Q: The target is an OmpA/MotB family protein from Ralstonia, possibly a single domain of it: MEARAALRSMTVSGGFASGRADLMPMLARQLDRLATVLADTRGKVIVLGHTDDAPGPRDRMESNLALSTLRATAVARHLQERRIASDRLSIIGRGAKDPVGDNRTAAGRALNRRVEIVLENEPM

The starting binder is a nanobody: EVQLVESGGGLVQAGGSLRLFCAASGFTLEWTLMAWLRQAPGKRREWVALIANNGTTYYADSVKDRFTISRDNAKNTVSLQMNSLKPEDTAIYFCARYDDRMDALWGQGTQVTVSS

Here is the predicted structure of the unmutated complex.
């Protein structure tokens, strides 16, 4: 009963270079480990992508929304390749709306370049 | 060859509807981020709608509740249903695919003209 109500989240900063959505090797390895845990669950897996507040290229619309969505997509694709069913996976791009670090500093911007993975775990 | 081809544009009276189509060739839509953008005369290109692999959609505030983006992976198409059209929606509409470096593949565009 309690395990069905539990929400768990995982946040990974540093898994993406500035302006990029491809997974750095450390993040990919963390996702491999997460996938083994998720294999024993049924619940939804919600992947939220985030950016810092740096402006995107001129001819791209709302590049932070697109970049955050691509980051969430890359994470979800990796989990699906590790046999997590695609109907469990949800992708949400948050752009720069939810900073956790100070965007005025390089260190804060690096913290904001992250994904959050929220697990709605249900026992099998 | 990898390309995107838009269609369905035209002249329509204010309050009317149009449906745009974007056909992809040379790649499959699976695991892609697809978008519609538009460019009015004398203005910068602006995004209109995004659709992620899993069907999650995002809209610019100016078109929210009037436009609907959708994808059909089996037909390799993305579409944009545009309802309650306004003269300010007049623009060339572009389909785009973003890659993981934020580079976009663009179509040639299709003209939408909304008369008052």
């Amino acid at each position: 009963m309690e395990a069905r109500a539990a929400l768990r989240s995982m946040t990974v900063s540093g898994g993406f270079a500035s302006g990029r959505a491809d997974l750095m090797p450390m993040l990919a390895r963390q996702l491999d480990r997460l996938a083994t845990v998720l294999a024993d669950t049924r619940g939804k897996v919600i992947v939220l992508g985030h950016t810092d507040d740096a402006p995107g290229p001129r001819d791209r619309m709302e590049s932070n929304l697109a970049l955050s969505t691509l980051r969430a997509t890359a994470v979800a694709r990796h989990l699906q390749e590790r046999r997590i069913a695609s109907d469990r996976l949800s992708i949400i791009g948050r752009g720069a709306k939810d900073p956790v670090g100070d965007n005025r500093t390089a260190a804060g911007r690096a913290l904001n370049r992250r994904v959050e993975i929220v697990l709605e775990n249900e026992p099998m | 060859e990898v390309q995107l081809v838009e269609s369905g544009g035209g002249l329509v009276q204010a309050g009317g509807s149009l449906r745009l189509f974007c056909a992809a060739s040379g790649f499959t839509l699976e695991w892609t981020l697809m978008a519609w953008l538009r460019q009015a005369p004398g203005k910068r290109r602006e995004w209109v709608a995004l659709i992620a692999n899993n069907g999650t959609t995002y809209y610019a505030d100016s078109v929210k509740d009037r436009f609907t983006i959708s994808r059909d992976n089996a037909k390799n198409t993305v579409s944009l249903q545009m309802n309650s059209l306004k003269p300010e929606d007049t623009a060339i509409y572009f389909c785009a695919r973003y890659d993981d470096r934020m580079d976009a593949l663009w179509g040639q565009g299709t003209q939408v003209t909304v008369s008052s």

How does it sit?

A: All structures and outcomes here are computed, with no affinity measurements behind them. Numbering runs sequentially along each chain rather than by an antibody scheme.

The nanobody lies along the target's helical stretch from M61 to Q80, touching it through CDR1 residues W31 and L33, framework W47, CDR2's L50 and CDR3's M102. On one side, binder T56 and Y58 hydrogen-bond to a strand's backbone at target I91 and G93. On the other, CDR3 meets the target loop around A21. Each variant is compared with the working design, the best so far.

Q: What does L29I do? Binder L29, in CDR1, has no stable contact with the target.

A: It comes out far behind in the prediction, with no reliable placement on the target. The contacts don't explain why.

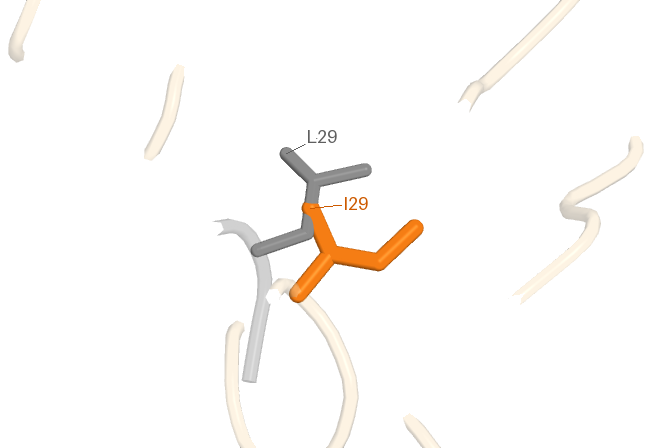
L29I, with no target residue near enough to draw; close-ups show old side chains in gray, new ones in orange and target residues in blue. Dashes in these pictures mark polar contacts in a single prediction; a bond that most other predictions lack is treated as absent in the text.

Q: Binder L33 rests against target A66, T69 and L70. What about L33Y?

A: The predicted effect is strongly negative, and the binding geometry becomes uncertain. A tyrosine ring may be too bulky against this helix.

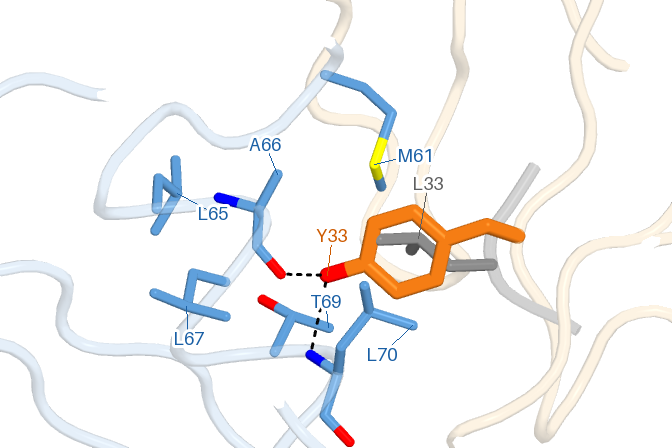
L33Y beside target A66, T69 and L70.

Q: And D100N? This CDR3 aspartate touches target A21 and D22, with a backbone-to-backbone hydrogen bond to A21.

A: That variant ranks far higher and becomes the working design. N100 keeps the backbone bond and contact with A21, and hydrogen-bonds to D22. Replacing the acid with a similarly shaped amide probably relieves repulsion from D22.

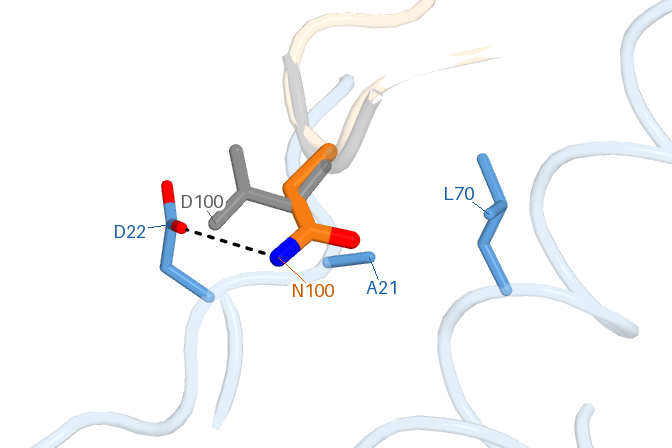
D100N with target A21, D22 and L70.

Q: Binder Y58, in CDR2, lies against target L65 and hydrogen-bonds to the G93 backbone. How does Y58K fare?

A: It is expected to be a much weaker binder, with no dependable position. Flexible, charged lysine probably cannot replace a ring that covers L65 while presenting a hydroxyl to the strand.

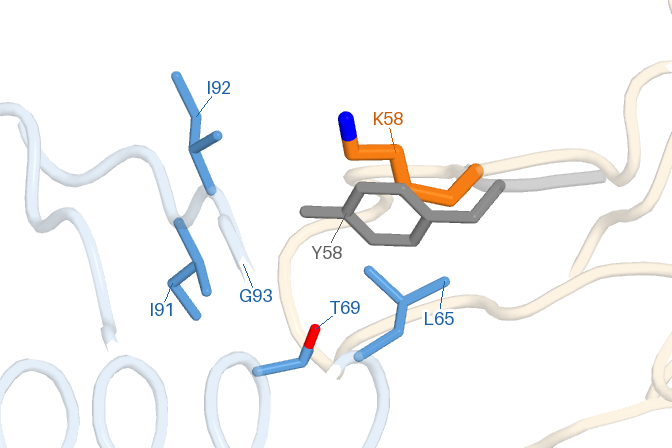
Y58K near target L65 and G93.

Q: What about Y58G, removing the side chain that makes those two contacts?

A: This is predicted to be strongly deleterious, again without a clear placement. Together, the two swaps suggest that tyrosine itself contributes, beyond any harm from lysine's charge.

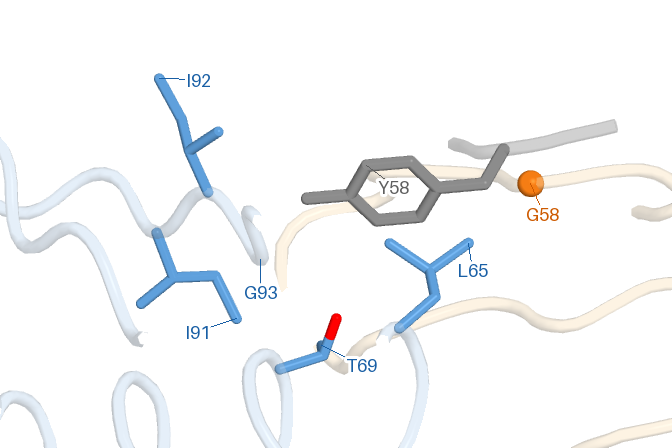
Y58G near target L65, I91 and G93.

Q: What if N54K, N100G and M102L come together? Binder N54 touches target I91, N100 bonds to A21 and D22, and M102 contacts S63, A66 and L67.

A: The combination ranks far lower. K54 hydrogen-bonds to target S86, G100 retains only the A21 backbone bond, and L102 shifts to P57, L67 and L70. Looser CDR3 packing could be responsible, but no swap is isolated.

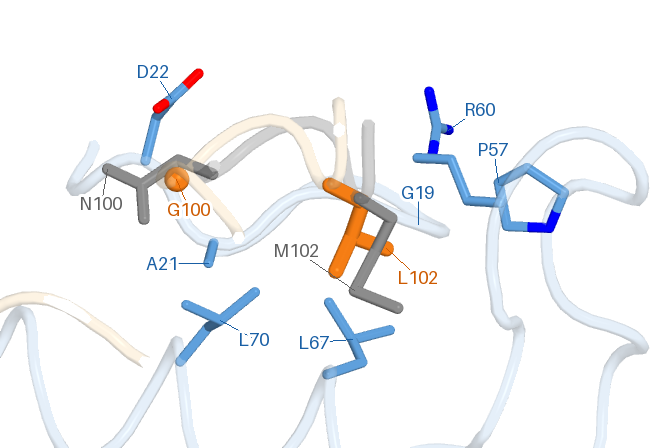
M102L and N100G with target A21, D22, P57, L67 and L70.

Q: And L33N, N54F and M102V? Binder L33 and M102 both lie on the helix, sharing target A66, while N54 touches I91.

A: They come out far behind in the prediction and leave the pose unresolved. A polar residue at 33 and a shorter one at 102 might both weaken helix contact, though F54 could also contribute.

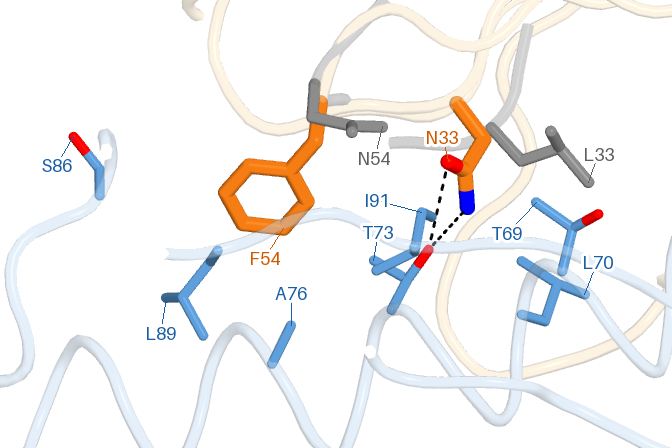
N54F and L33N near target T69, L70, L89 and I91.

Q: How about T32A, N53F and D103N? In the working design, binder T32 and D103 make no stable target contact, and N53 only grazes target I91.

A: The predicted effect is positive, and all three swaps are carried forward. F53 lies against target T73, A76 and I91, while binder N54 loses its I91 contact. A32 and N103 still have no stable partner. A ring bridging helix and strand is a plausible explanation, but the gain belongs to the group.

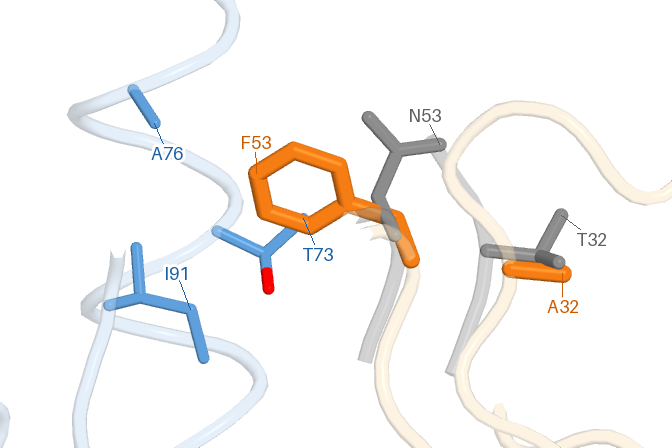
N53F and T32A with target T73, A76 and I91.

Q: What happens with L33P, at the leucine touching target A66, T69 and L70?

A: It ranks much lower. Proline keeps only L70. Binder L50 picks up target T69 and binder A52 picks up I91, but binder Y98 loses a hydrogen bond to E62. Proline probably covers too little of the helix and may distort the binder's backbone.

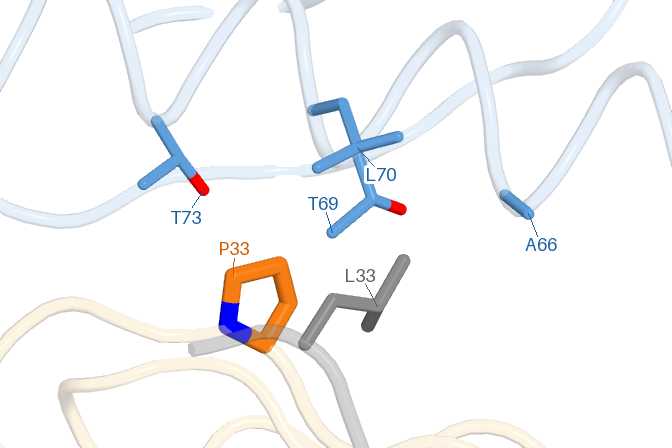
L33P with target A66, T69, L70 and T73.

Q: Consider L29I, T57A and N100Y. Binder L29 and T57 have no lasting target contact; N100 touches target A21 and shares a backbone bond with it.

A: The set is predicted to be roughly neutral and is not kept. I29 and A57 find no stable partners. Y100 keeps the backbone bond and contacts target A21, D22, L70 and A74. Binder F53 trades target T73 for S86 and L89, binder N54 bonds to the L89 backbone, and binder Y98 loses A66. Gains and losses may cancel. L29I is tolerated in this company, so its earlier result is no general rule.

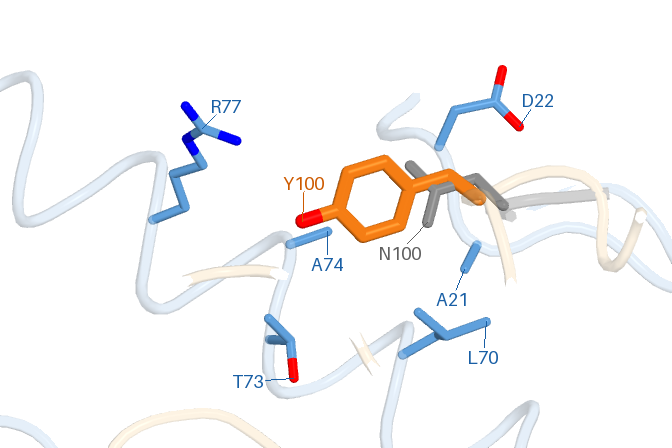
N100Y with target A21, D22, L70 and A74.

Q: Binder F53 spans target T73, A76 and I91. What does F53L do?

A: The prediction puts it far behind, with no trustworthy pose. Hydrophobicity alone seems insufficient; the broad ring probably spans this gap better than leucine.

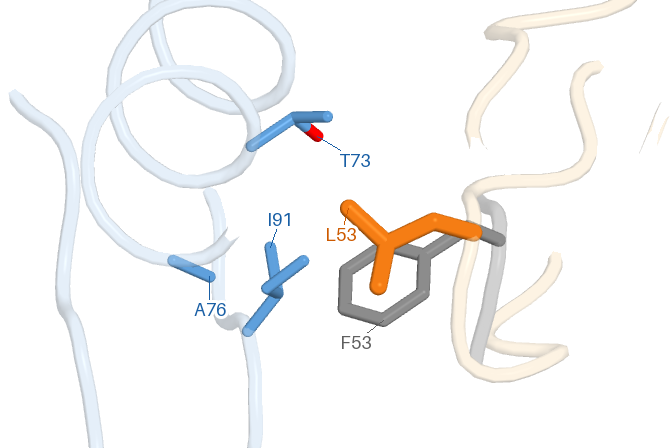
F53L beside target T73, A76 and I91.

Q: And L33I, N54K and D99R? Binder L33 covers target A66, T69 and L70, N54 brushes S90 and I91, and D99 brushes L70.

A: This is expected to be a weaker binder. I33 loses A66, and R99 still only skims L70. K54 bonds to the backbone of target D87 and L89 but sits near the target's positive K44. Nearby contacts rearrange, with binder L50 losing L65 and binder F53 trading T73 for L89. Poorer helix coverage or charge repulsion could explain it.

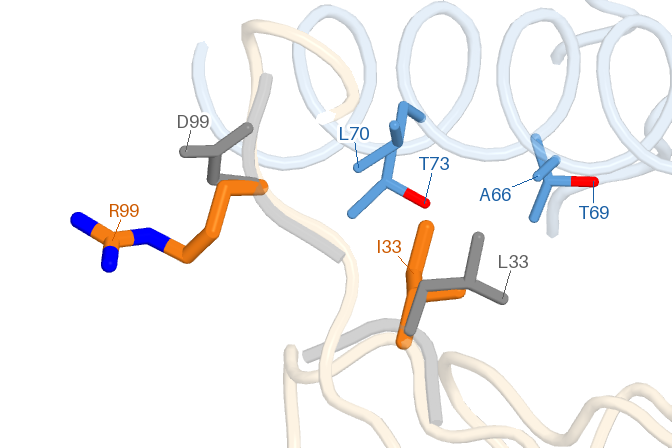
L33I and D99R with target A66, T69, L70 and T73.

Q: Binder Y98, in CDR3, hydrogen-bonds to target E62 and touches A66. How does Y98W do?

A: Its predicted effect is negative. Tryptophan keeps A66 but not the E62 bond. Binder L50 loses A66, while binder A52 gains I91. The tyrosine hydroxyl is likely more useful here than a larger ring.

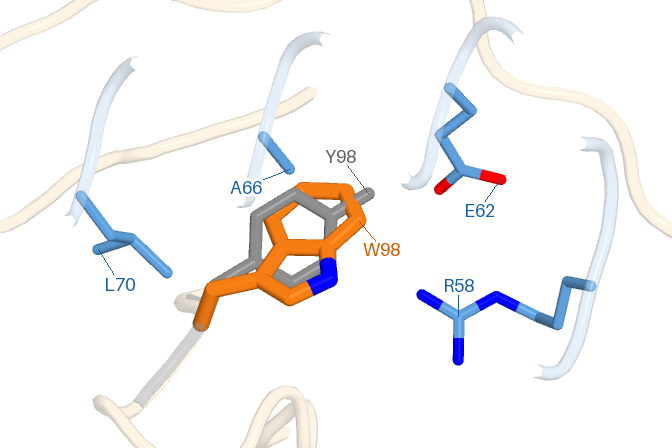
Y98W with target R58, E62, A66 and L70.

Q: What about L33D, putting an acid where leucine meets target A66, T69 and L70?

A: It is predicted to be strongly deleterious, and no convincing placement emerges. Burying a charge against this largely nonpolar patch would probably be costly.

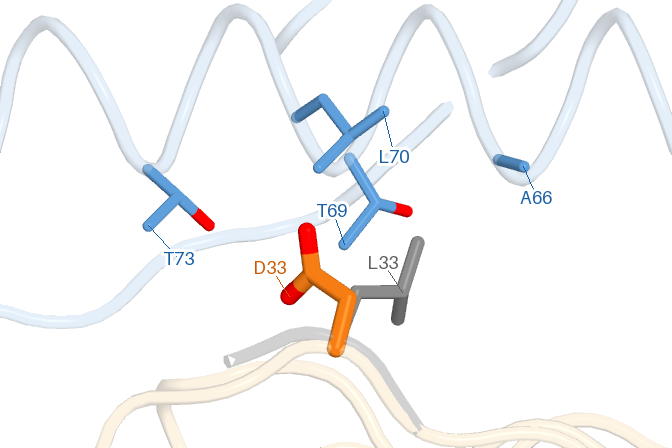
L33D laid onto the earlier design's pose, near target A66, T69 and L70.

Q: Suppose L33F, N100Q and R101K are combined. Binder L33 sits on that same patch, N100 holds target A21, and R101 touches R20 despite their like charges.

A: The variant ranks far lower, and its position is uncertain. Crowding by F33 would fit the tyrosine result, but the other swaps cannot be judged separately.

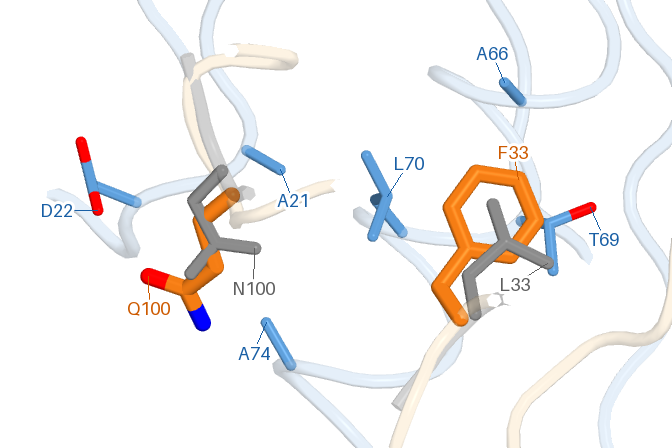
N100Q and L33F laid onto the earlier design's pose, near target A21, D22, A66 and L70.

Q: Binder D99 only grazes target L70. What does D99L bring?

A: It comes out far behind in the prediction. Leucine gets no better hold on L70, while binder N100 loses its packing against target A21 and binder R101 loses R20. Aspartate may help shape CDR3 so that its neighbours reach the target.

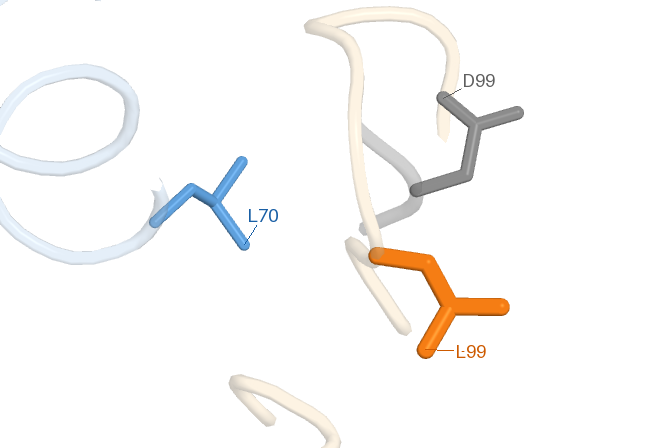
D99L beside target L70.

Q: And F53N, N100G and M102L? Binder F53 touches target T73, A76 and I91, and N100 holds A21. M102 contacts S63, A66 and L67, with a backbone bond to target R58.

A: Together they are expected to give a much weaker binder. N53 merely skims T73 and I91, and G100 keeps only its backbone bond. L102 preserves methionine's contacts and adds P57, and binder Y58 gains a bond to target T69. Lost contact at 53 and 100 seems the likelier cause, though neither is isolated.

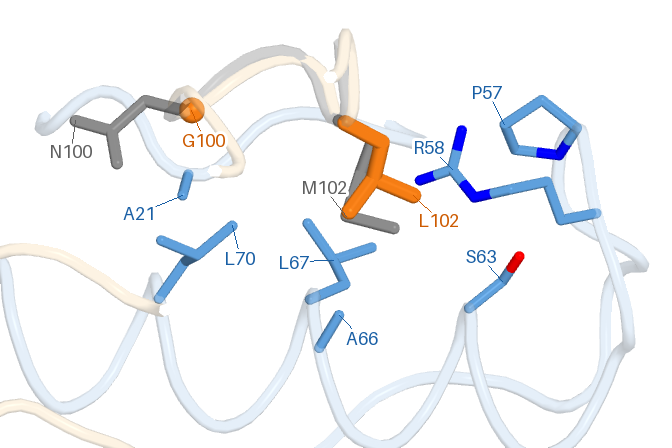
M102L and N100G with target A21, P57, R58, S63, A66 and L67.

Q: Which design is best overall?

A: The one carrying T32A, N53F, D100N and D103N, which ranks far above the start and has a confidently predicted interface: EVQLVESGGGLVQAGGSLRLFCAASGFTLEWALMAWLRQAPGKRREWVALIAFNGTTYYADSVKDRFTISRDNAKNTVSLQMNSLKPEDTAIYFCARYDNRMNALWGQGTQVTVSS

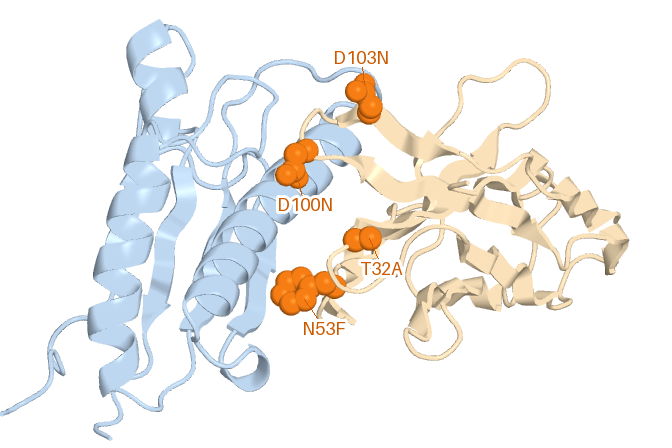
The final complex, with the target pale blue, the binder pale orange and side chains differing from the start as orange spheres.

Q: What does this target want from a binder?

A: The predictions favor closely fitted hydrophobic side chains along the helix, with hydrogen bonds at its edges. Leucine suits binder position 33, against target A66, T69 and L70; every variant replacing it ranks lower. Binder W31, W47 and L50 also cover the helix, but are never varied. M102 does too, and is changed only in combinations.

They favor phenylalanine at binder 53, between helix and strand, and tyrosines at 58 and 98, whose hydroxyls can reach the target's G93 backbone and E62. Binder T56, also unvaried, bonds to the I91 backbone. Position 100 does best uncharged, with a side chain that touches target A21 while the backbones hydrogen-bond.

They disfavor an acid facing target D22, large rings, proline or charge at binder 33, and loss of the rings at 53 or 58. Binder D99 is best left in place, despite how little of the target it touches.